# Mutating a minibinder against a phage DUF968 protein

The target is a DUF968 domain-containing protein from an uncultured Caudovirales phage.

Target sequence: MKLFPANMSYAQALRSGHLGKIEDRRYLDWVKTLPCCSCHAPADDPHHMWSRGYNGHGSRSPDYFAIPLCRACHDGLHRDVNAWESLHGPQIEHVALTLLRAICEEKLVTARRGG

Starting binder, 94 residues: SEEEEELEELEEEKEEILEEIDELMEELEKLQDEKGASKEAEKLLIKLYIYAFVLRNIDMKYAFKKEFRKYVKKFLKKVREIIKEVKEEIKKEK

A model of the two together, with the target as the first chain:
């Protein structure tokens, strides 16, 4: 199985939504334990990054692009993503910071040996 | 300033690492096309992709922020480790 089409870079795969089928329930369960990335209240269901070209063809973004948001901030982001990002920074940065923490805390255990 | 020079050097290193990761992903995918898919290679490709995504989307000036410096340093170390692991896997599959 290929991660994405042979003639496509991973940057192109990100923008086209080819990576939306990557699932990791353990990661999502861990994300639920983190404080909301915008207001630091307890998080609700993980928020998959939305509306920045990472969820093409009607699919949501990969589970690894989920960030912790409380219910109120989750609803606020969906109402006006531009306003949310202007106030709190781009979603992609929060995704990267969440993943950075996961990698450093060894919560990203998709591969058996070093991984 | 010294910090600005260190940041520029770090950004250059980041781009070099990202280029190396791209090459490794291409090589690993080529091997899977030629010799058949392996679950270990697939797991490494997903991991490389995630590490590259983080590296590309973390502003390197986070390496100079007090609360993030240790995280960024630890992450860069893990990036070097995954690169070594992928190179070893490529050797095994050849």
């Amino acid at each position: 199985m290929k991660l994405f089409p042979a003639n496509m870079s991973y940057a192109q795969a990100l923008r086209s939504g080819h990576l939306g089928k990557i699932e990791d329930r353990r990661y999502l369960d861990w994300v639920k334990t983190l404080p909301c990335c915008s207001c630091h209240a307890p998080a609700d269901d993980p928020h998959h990054m939305w509306s920045r070209g990472y969820n093409g063809h009607g699919s949501r973004s990969p589970d690894y692009f989920a960030i912790p948001l409380c219910r109120a901030c989750h609803d606020g982001l969906h109402r006006d993503v531009n306003a949310w990002e202007s106030l709190h920074g781009p979603q992609i940065e929060h995704v990267a910071l969440t993943l950075l923490r996961a990698i450093c805390e060894e919560k990203l255990v998709t591969a058996r040996r070093g991984g | 300033s010294e910090e600005e020079e260190e940041l520029e050097e770090l950004e250059e290193e980041k781009e070099e690492i990202l280029e190396e990761i791209d090459e490794l992903m291409e090589e690993l995918e080529k091997l899977q096309d030629e010799k058949g898919a392996s679950k270990e290679a697939e797991k490494l490709l997903i991991k490389l992709y995630i590490y590259a995504f983080v590296l590309r989307n973390i502003d390197m000036k986070y390496a100079f922020k007090k609360e993030f410096r240790k995280y960024v340093k630890k992450f860069l170390k893990k990036v070097r480790e995954i690169i070594k692991e992928v190179k070893e896997e490529i050797k095994k599959e050849k």

All structures and binding effects here are computed, not measured.

## Design 1: Y49V + I50T + R56E

On the binder's second helix, Tyr49 rests against the target's Leu3 and Tyr10, Ile50 meets its Tyr64, Leu99 and Leu108, and Arg56 has no steady partner. This variant's predicted binding is stronger than the starting binder's, so it becomes the parent.

Val49 touches target Tyr10, Leu14 and Leu19, Thr50 keeps Tyr64 and Leu99, and Glu56 reaches Tyr10. Smaller side chains may let the helix settle closer, though no single mutation can take the credit.

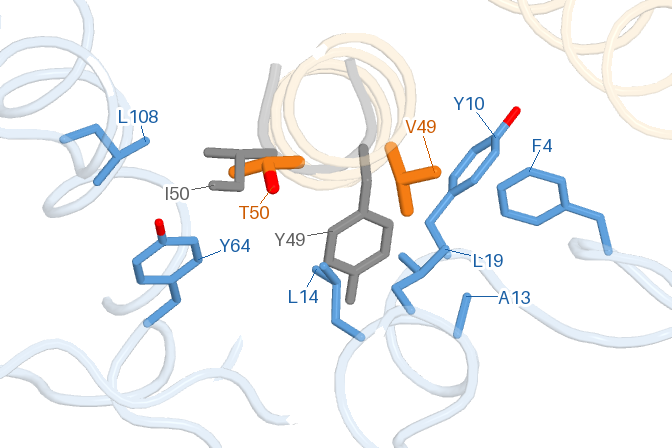
Y49V and I50T near target Tyr10, Leu14 and Tyr64, with old side chains gray, new ones orange and target residues blue. The close-ups each come from a single predicted structure, whose polar contacts are dashed; the text goes by what most predictions agree on, which may be fewer bonds.

## Design 2: V49L + Y51W + E56F

Binder Val49 and Glu56 both touch target Tyr10, while Tyr51 lies against target Ile103. With these mutations, binding is predicted to weaken sharply, and the parent stays.

Leu49 gains a backbone hydrogen bond to target Tyr10 but loses Leu14 and Leu19. Trp51 shifts to target Tyr64 and Leu108, and Phe56 finds no lasting contact. The added bulk probably unseats the helix.

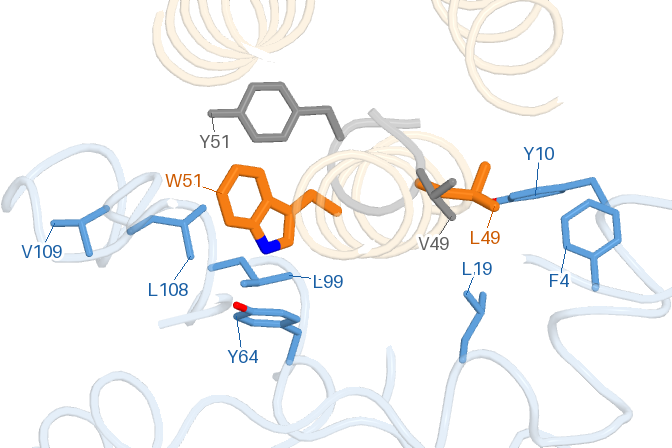
V49L and Y51W near target Tyr10, Tyr64 and Leu108.

## Design 3: M25Y + A52V + K78A

Binder Met25, on the first helix, covers target Phe4 and Tyr10, and Ala52 also meets Tyr10. Lys78, on the fourth helix, touches target Ile103 and Cys104 and forms a salt bridge with Glu106. In a word, the prediction is worse.

Tyr25 and Val52 keep their partners, but Ala78 only grazes target Ile103. The missing salt bridge is a plausible cost, as is crowding around target Tyr10.

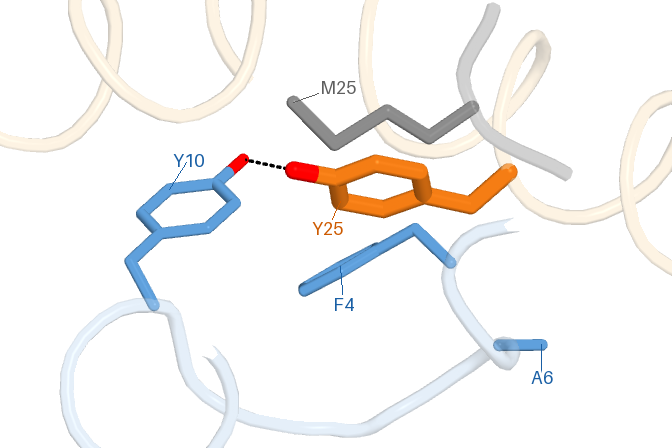
M25Y beside target Phe4 and Tyr10.

## Design 4: D33N + F53L

Binder Asp33 has no steady contact, whereas Phe53, on the second helix, sits among target Tyr10, Ala11, Leu14, Phe65, Ile92, Val95, Ala96 and Leu99. With both mutations, the modelled complex is much less stable.

Asn33 hydrogen-bonds to target Lys2, but Leu53 retains only Leu14, Phe65 and Ile92. Leucine probably underfills this hydrophobic pocket.

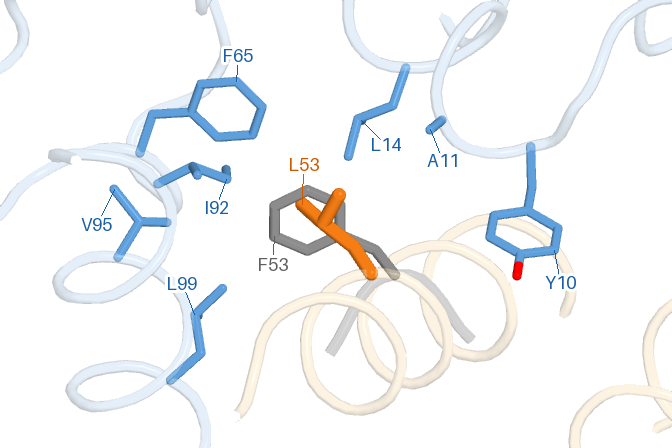
F53L among target Leu14, Phe65 and Ile92.

## Design 5: A52S + F53Y + F68M

Binder Ala52 touches target Tyr10, Phe53 fills the pocket, and Phe68, on the fourth helix, leans on target Leu97. For predicted binding, the combination is highly detrimental.

Tyr53 hydrogen-bonds to the backbone of target Ile92 but loses Tyr10, Ala11, Leu14 and Ala96, suggesting that the hydroxyl displaces the ring. Ser52 and Met68 also lose their partners, the latter merely brushing target Leu100.

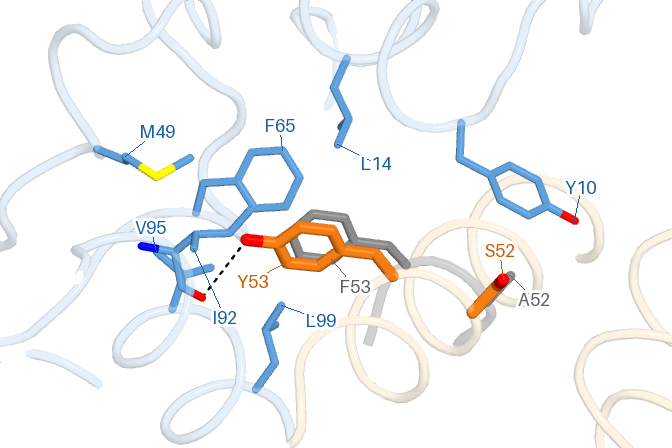
F53Y and A52S near target Tyr10, Phe65 and Ile92.

## Design 6: F53V + E56W + I58E

Besides the pocket residue Phe53, this changes binder Glu56, against target Tyr10, and Ile58, a loop residue against target Ala96 and Leu97. The mutations are expected to lower affinity greatly.

No reliable pose emerges. Plausibly, valine leaves the pocket largely empty while Glu58 puts charge against a nonpolar surface.

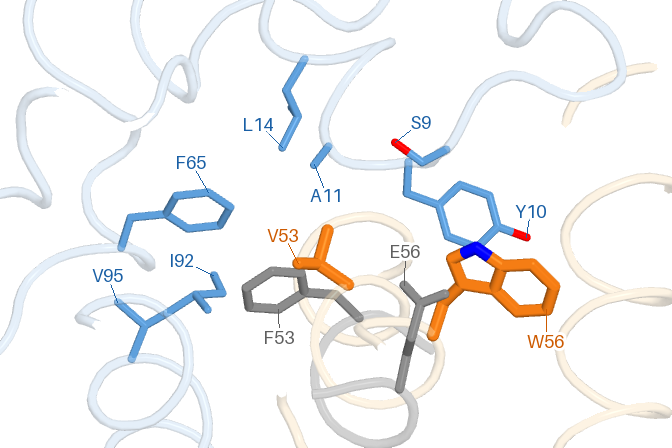
F53V and E56W near target Tyr10, Leu14 and Phe65.

## Design 7: F53I + D59R

Binder Phe53 occupies the pocket, and the loop residue Asp59 just reaches target Glu93. This variant's computed binding is weaker than the parent's.

Ile53 keeps only target Leu14 and Phe65, while Arg59 forms a salt bridge with Glu93. That pairing may explain why the loss is milder than in the earlier Phe53 replacements.

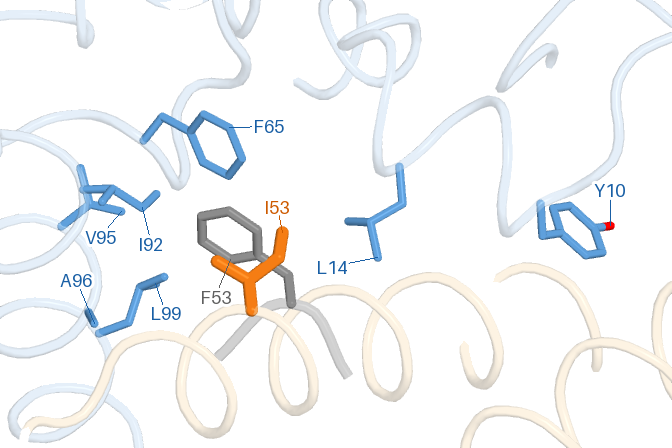
F53I near target Leu14 and Phe65.

## Design 8: L18F + Y62F

Binder Leu18, on the first helix, touches target Tyr10, and Tyr62, on the third, lies against target Glu93 and Leu97. Introducing both is predicted to weaken binding.

Phe18 still meets target Tyr10, while Phe62 keeps Leu97 but loses Glu93. A hydroxyl may suit that acidic neighbor better than a bare ring does.

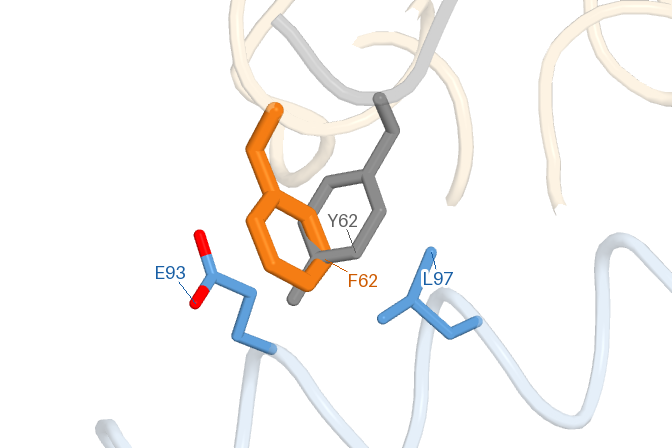
Y62F beside target Glu93 and Leu97.

## Design 9: E42R + F75L

Binder Glu42, on the second helix, has no steady partner, and Phe75, on the fourth, rests on target Leu100 and Ile103. The one-word forecast is better, and this design becomes the parent.

Leu75 keeps both contacts, and Arg42 brushes target Leu19. Binder Glu29, Ile46 and Ile58 gain target Leu3, Ile22 and Leu100, respectively, although Tyr71 loses Arg101 and Glu105. The smaller leucine may allow closer seating, but the charge reversal could also contribute.

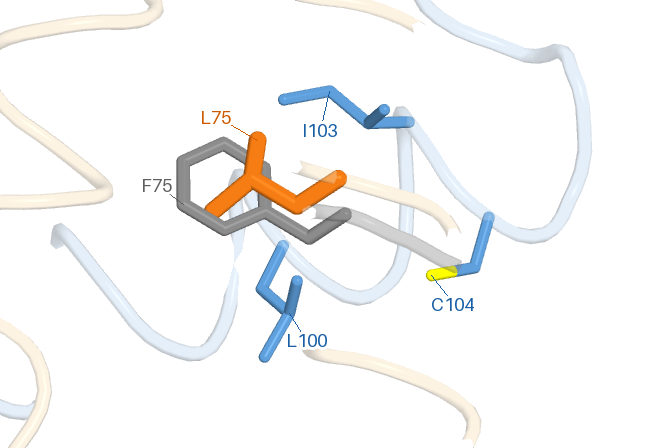
F75L against target Leu100 and Ile103.

## Design 10: K39E + K47H + I82L

Binder Lys47, on the second helix, touches target Thr110, while Lys39 and Ile82 lack steady contacts. The mutated complex is predicted to be about as stable as before, so the parent stays.

His47 keeps target Thr110 and hydrogen-bonds to Tyr64, Leu82 skims Thr110, and Glu39 remains free. These apparently peripheral changes bring no net benefit.

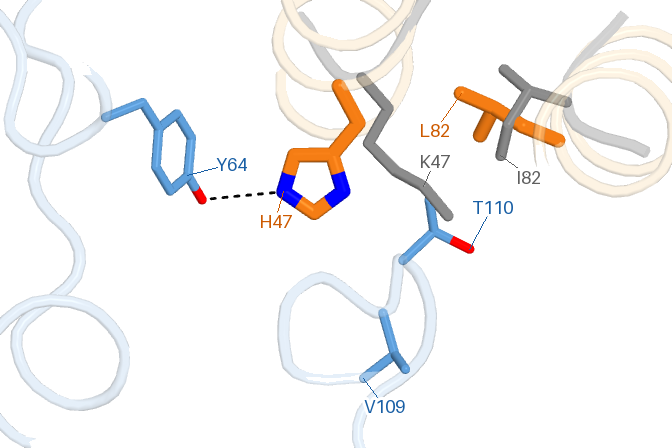
K47H and I82L near target Tyr64 and Thr110.

## Design 11: E29M + F53Y + E56M

Binder Glu29, on the first helix, touches target Leu3 and hydrogen-bonds to its backbone, Phe53 fills the pocket, and Glu56 meets target Tyr10. As far as modelled binding goes, the set is severely detrimental.

The binder has no dependable placement. Tyrosine may again fit the pocket poorly, and Met29 cannot reproduce glutamate's hydrogen bond.

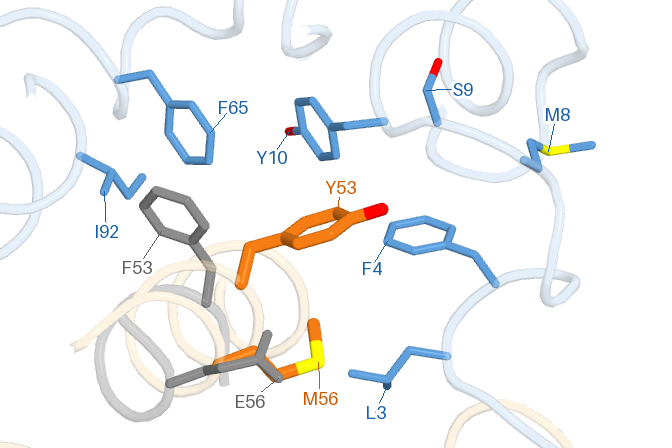
F53Y and E56M near target Tyr10, Phe65 and Ile92.

## Design 12: L45N + F53L + N57D

Along the binder's second helix, Leu45 touches target Phe4 and Leu19, Phe53 sits in the pocket, and Asn57 meets target Ile92. Affinity is expected to fall steeply.

The predicted pose is too uncertain to read. Presumably polar and charged groups against hydrophobic partners compound an underfilled pocket.

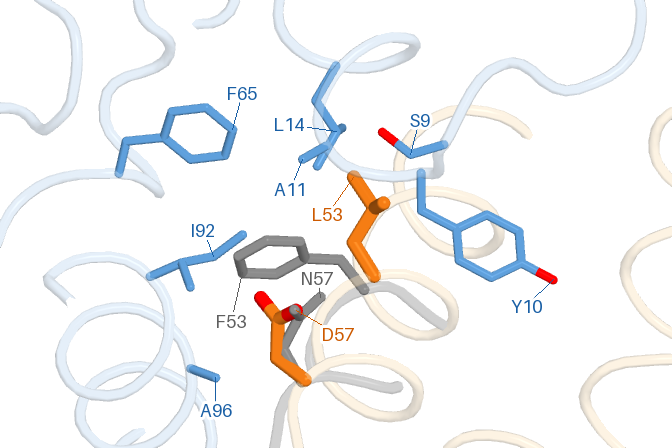
F53L and N57D, laid onto the parent's pose, near target Phe65 and Ile92.

## Design 13: D22T + L75E

Binder Asp22, on the first helix, hydrogen-bonds to target Tyr10, and Leu75 rests on target Leu100 and Ile103. This variant's predicted binding is far weaker than the parent's.

No convincing pose is found. Burying glutamate where phenylalanine and leucine both fit would be costly, and threonine may not sustain the hydrogen bond.

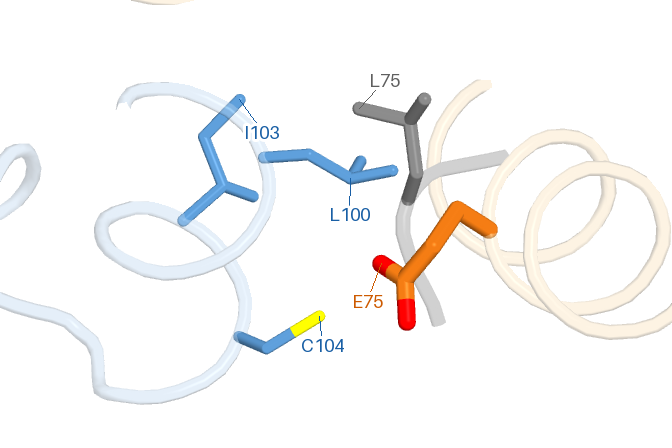
L75E near target Leu100 and Ile103.

## Design 14: K39E + I46R + K74I

Binder Lys39 is free, Ile46 touches target Leu19 and Ile22, and Lys74 lies against target Cys104, hydrogen-bonding to its backbone. With these mutations, binding is predicted to stay about the same, and the parent is kept.

Arg46 retains both partners, perhaps through its aliphatic stem. Ile74 touches target Cys104 without the hydrogen bond, while binder Tyr71 regains target Arg101 and Glu105, possibly compensating.

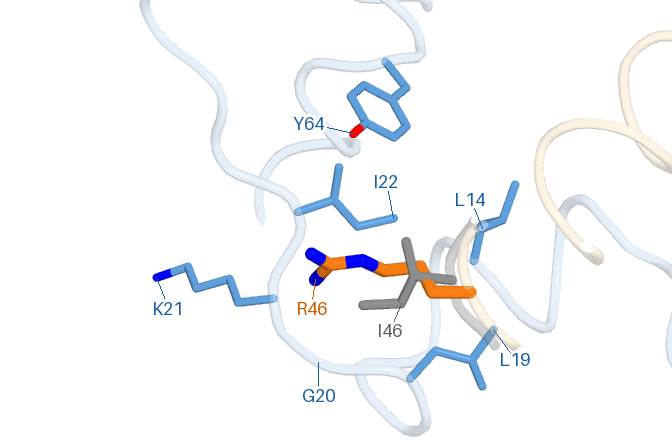
I46R beside target Leu19 and Ile22.

## Design 15: Q32Y + Y51R

Binder Gln32 grazes target Leu3, and Tyr51 leans on target Ile103. The prediction, in a word, is neutral, leaving the parent in place.

Tyr32 only brushes target Met1 and Leu3, and Arg51 preserves the contact with Ile103, which apparently does not require a ring.

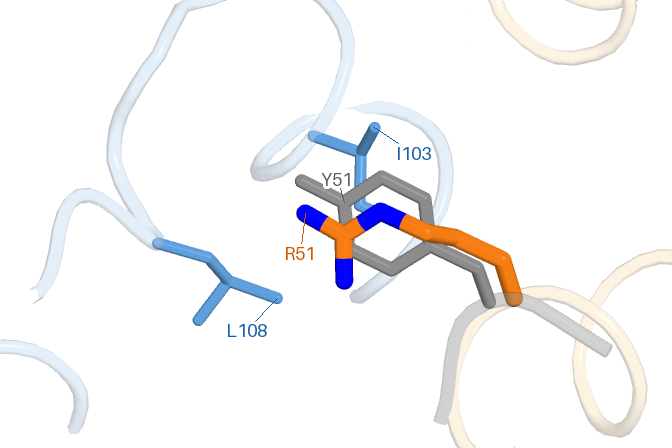
Y51R near target Ile103 and Leu108.

## Design 16: M25F + N57M + Y71M

Binder Met25 covers target Phe4 and Tyr10, Asn57 meets target Ile92, and Tyr71 touches target Leu100 and Cys104. Once mutated, the complex is computed to be less stable.

All those contacts survive. Phe25 adds target Leu3, which binder Glu29 loses, and Met57 adds target Glu93 and Ala96. The contacts do not explain the decline.

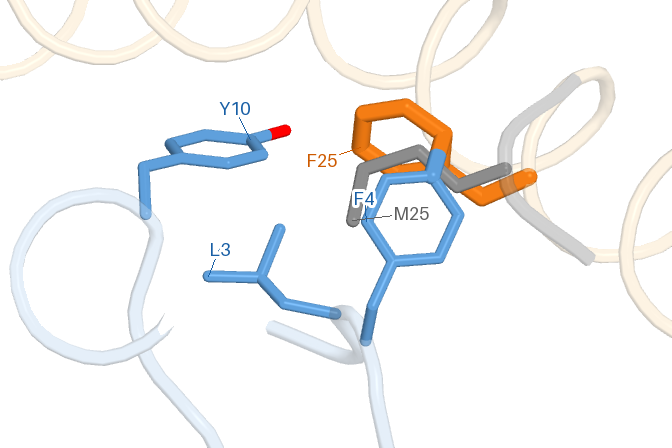
M25F against target Leu3, Phe4 and Tyr10.

## Design 17: D33E + Y62I

In the parent, binder Asp33 hydrogen-bonds to the backbone of target Met1, and Tyr62 to target Glu93. For predicted binding, the pair is strongly detrimental.

The binder adopts a different pose, in which neither new residue has a steady partner. The lost hydrogen bonds may have helped to orient it.

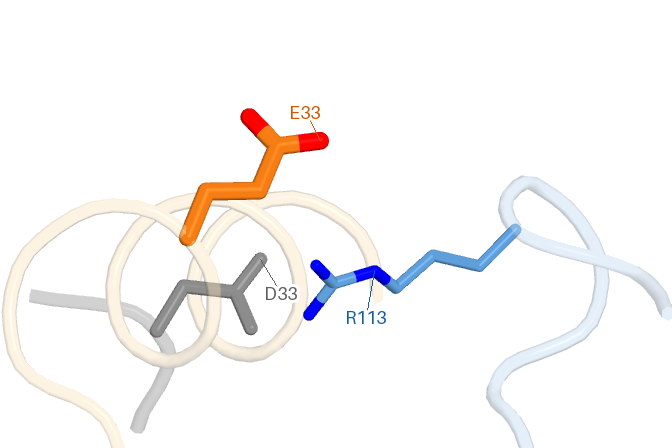
D33E near target Arg113, with the parent laid onto the new pose.

## Design 18: A52G + F53R + I58P

Binder Ala52 touches target Tyr10, Phe53 fills the pocket, and Ile58 contacts target Ala96, Leu97 and Leu100. These mutations are expected to reduce affinity drastically.

No trustworthy pose results. Arginine would bring charge into a hydrophobic pocket, while glycine may loosen the helix and proline distort the loop.

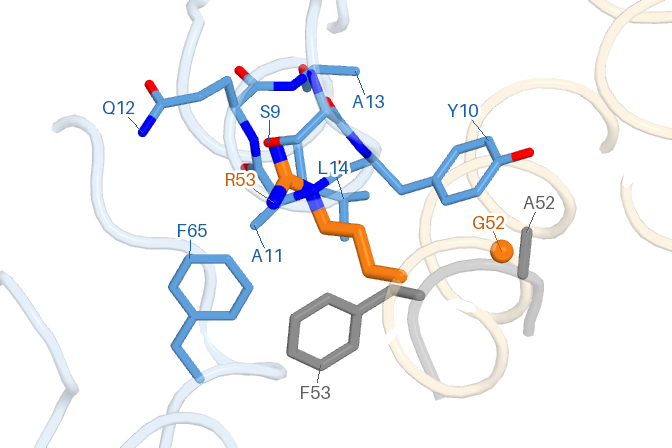
F53R and A52G, laid onto the parent's pose, near target Tyr10, Leu14 and Phe65.

## What this target wants

The best design overall is design 9, which carries E42R + Y49V + I50T + R56E + F75L. Its interface is confidently modelled, and its predicted binding is stronger than the starting binder's.

Final binder: SEEEEELEELEEEKEEILEEIDELMEELEKLQDEKGASKEARKLLIKLVTYAFVLENIDMKYAFKKEFRKYVKKLLKKVREIIKEVKEEIKKEK

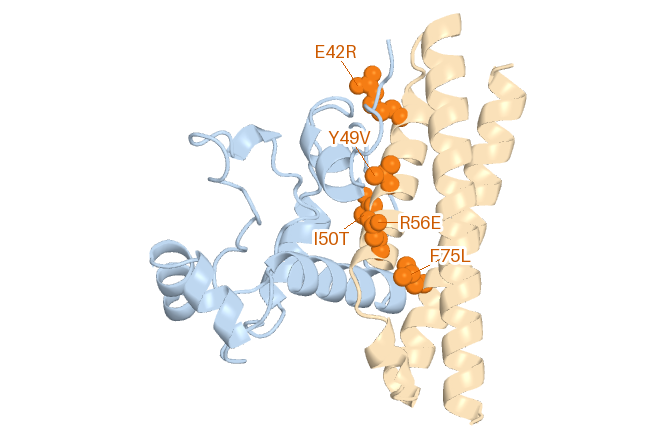
The final complex, with the target pale blue, the binder pale orange and the mutated side chains as orange spheres.

Above all, the predictions favor phenylalanine at binder position 53, in the pocket lined by target Leu14, Phe65, Ile92 and Leu99. Every design replacing it fares worse, although each carries other mutations too. Nearby, they favor compact residues: Val49, Thr50 and Ala52.

Binder Ile58, Phe68 and Leu75, together with Val54, supply hydrophobic cover for the target helix running through Ala96, Leu97, Leu100 and Ile103. Binder Met25 and Leu45 cover target Phe4. Around these patches, the favored polar pairs are binder Asp22 with target Tyr10, Glu29 and Asp33 with the target's N-terminal backbone, Tyr62 with target Glu93, and Lys78 with target Glu106.

Binder positions 32, 39, 46, 47, 51, 74 and 82 appear more tolerant in the combinations tried. The predictions argue against charge at 53, 58 or 75, extra bulk at 49 or 52, and giving up the pocket's close fit for a new hydrogen bond.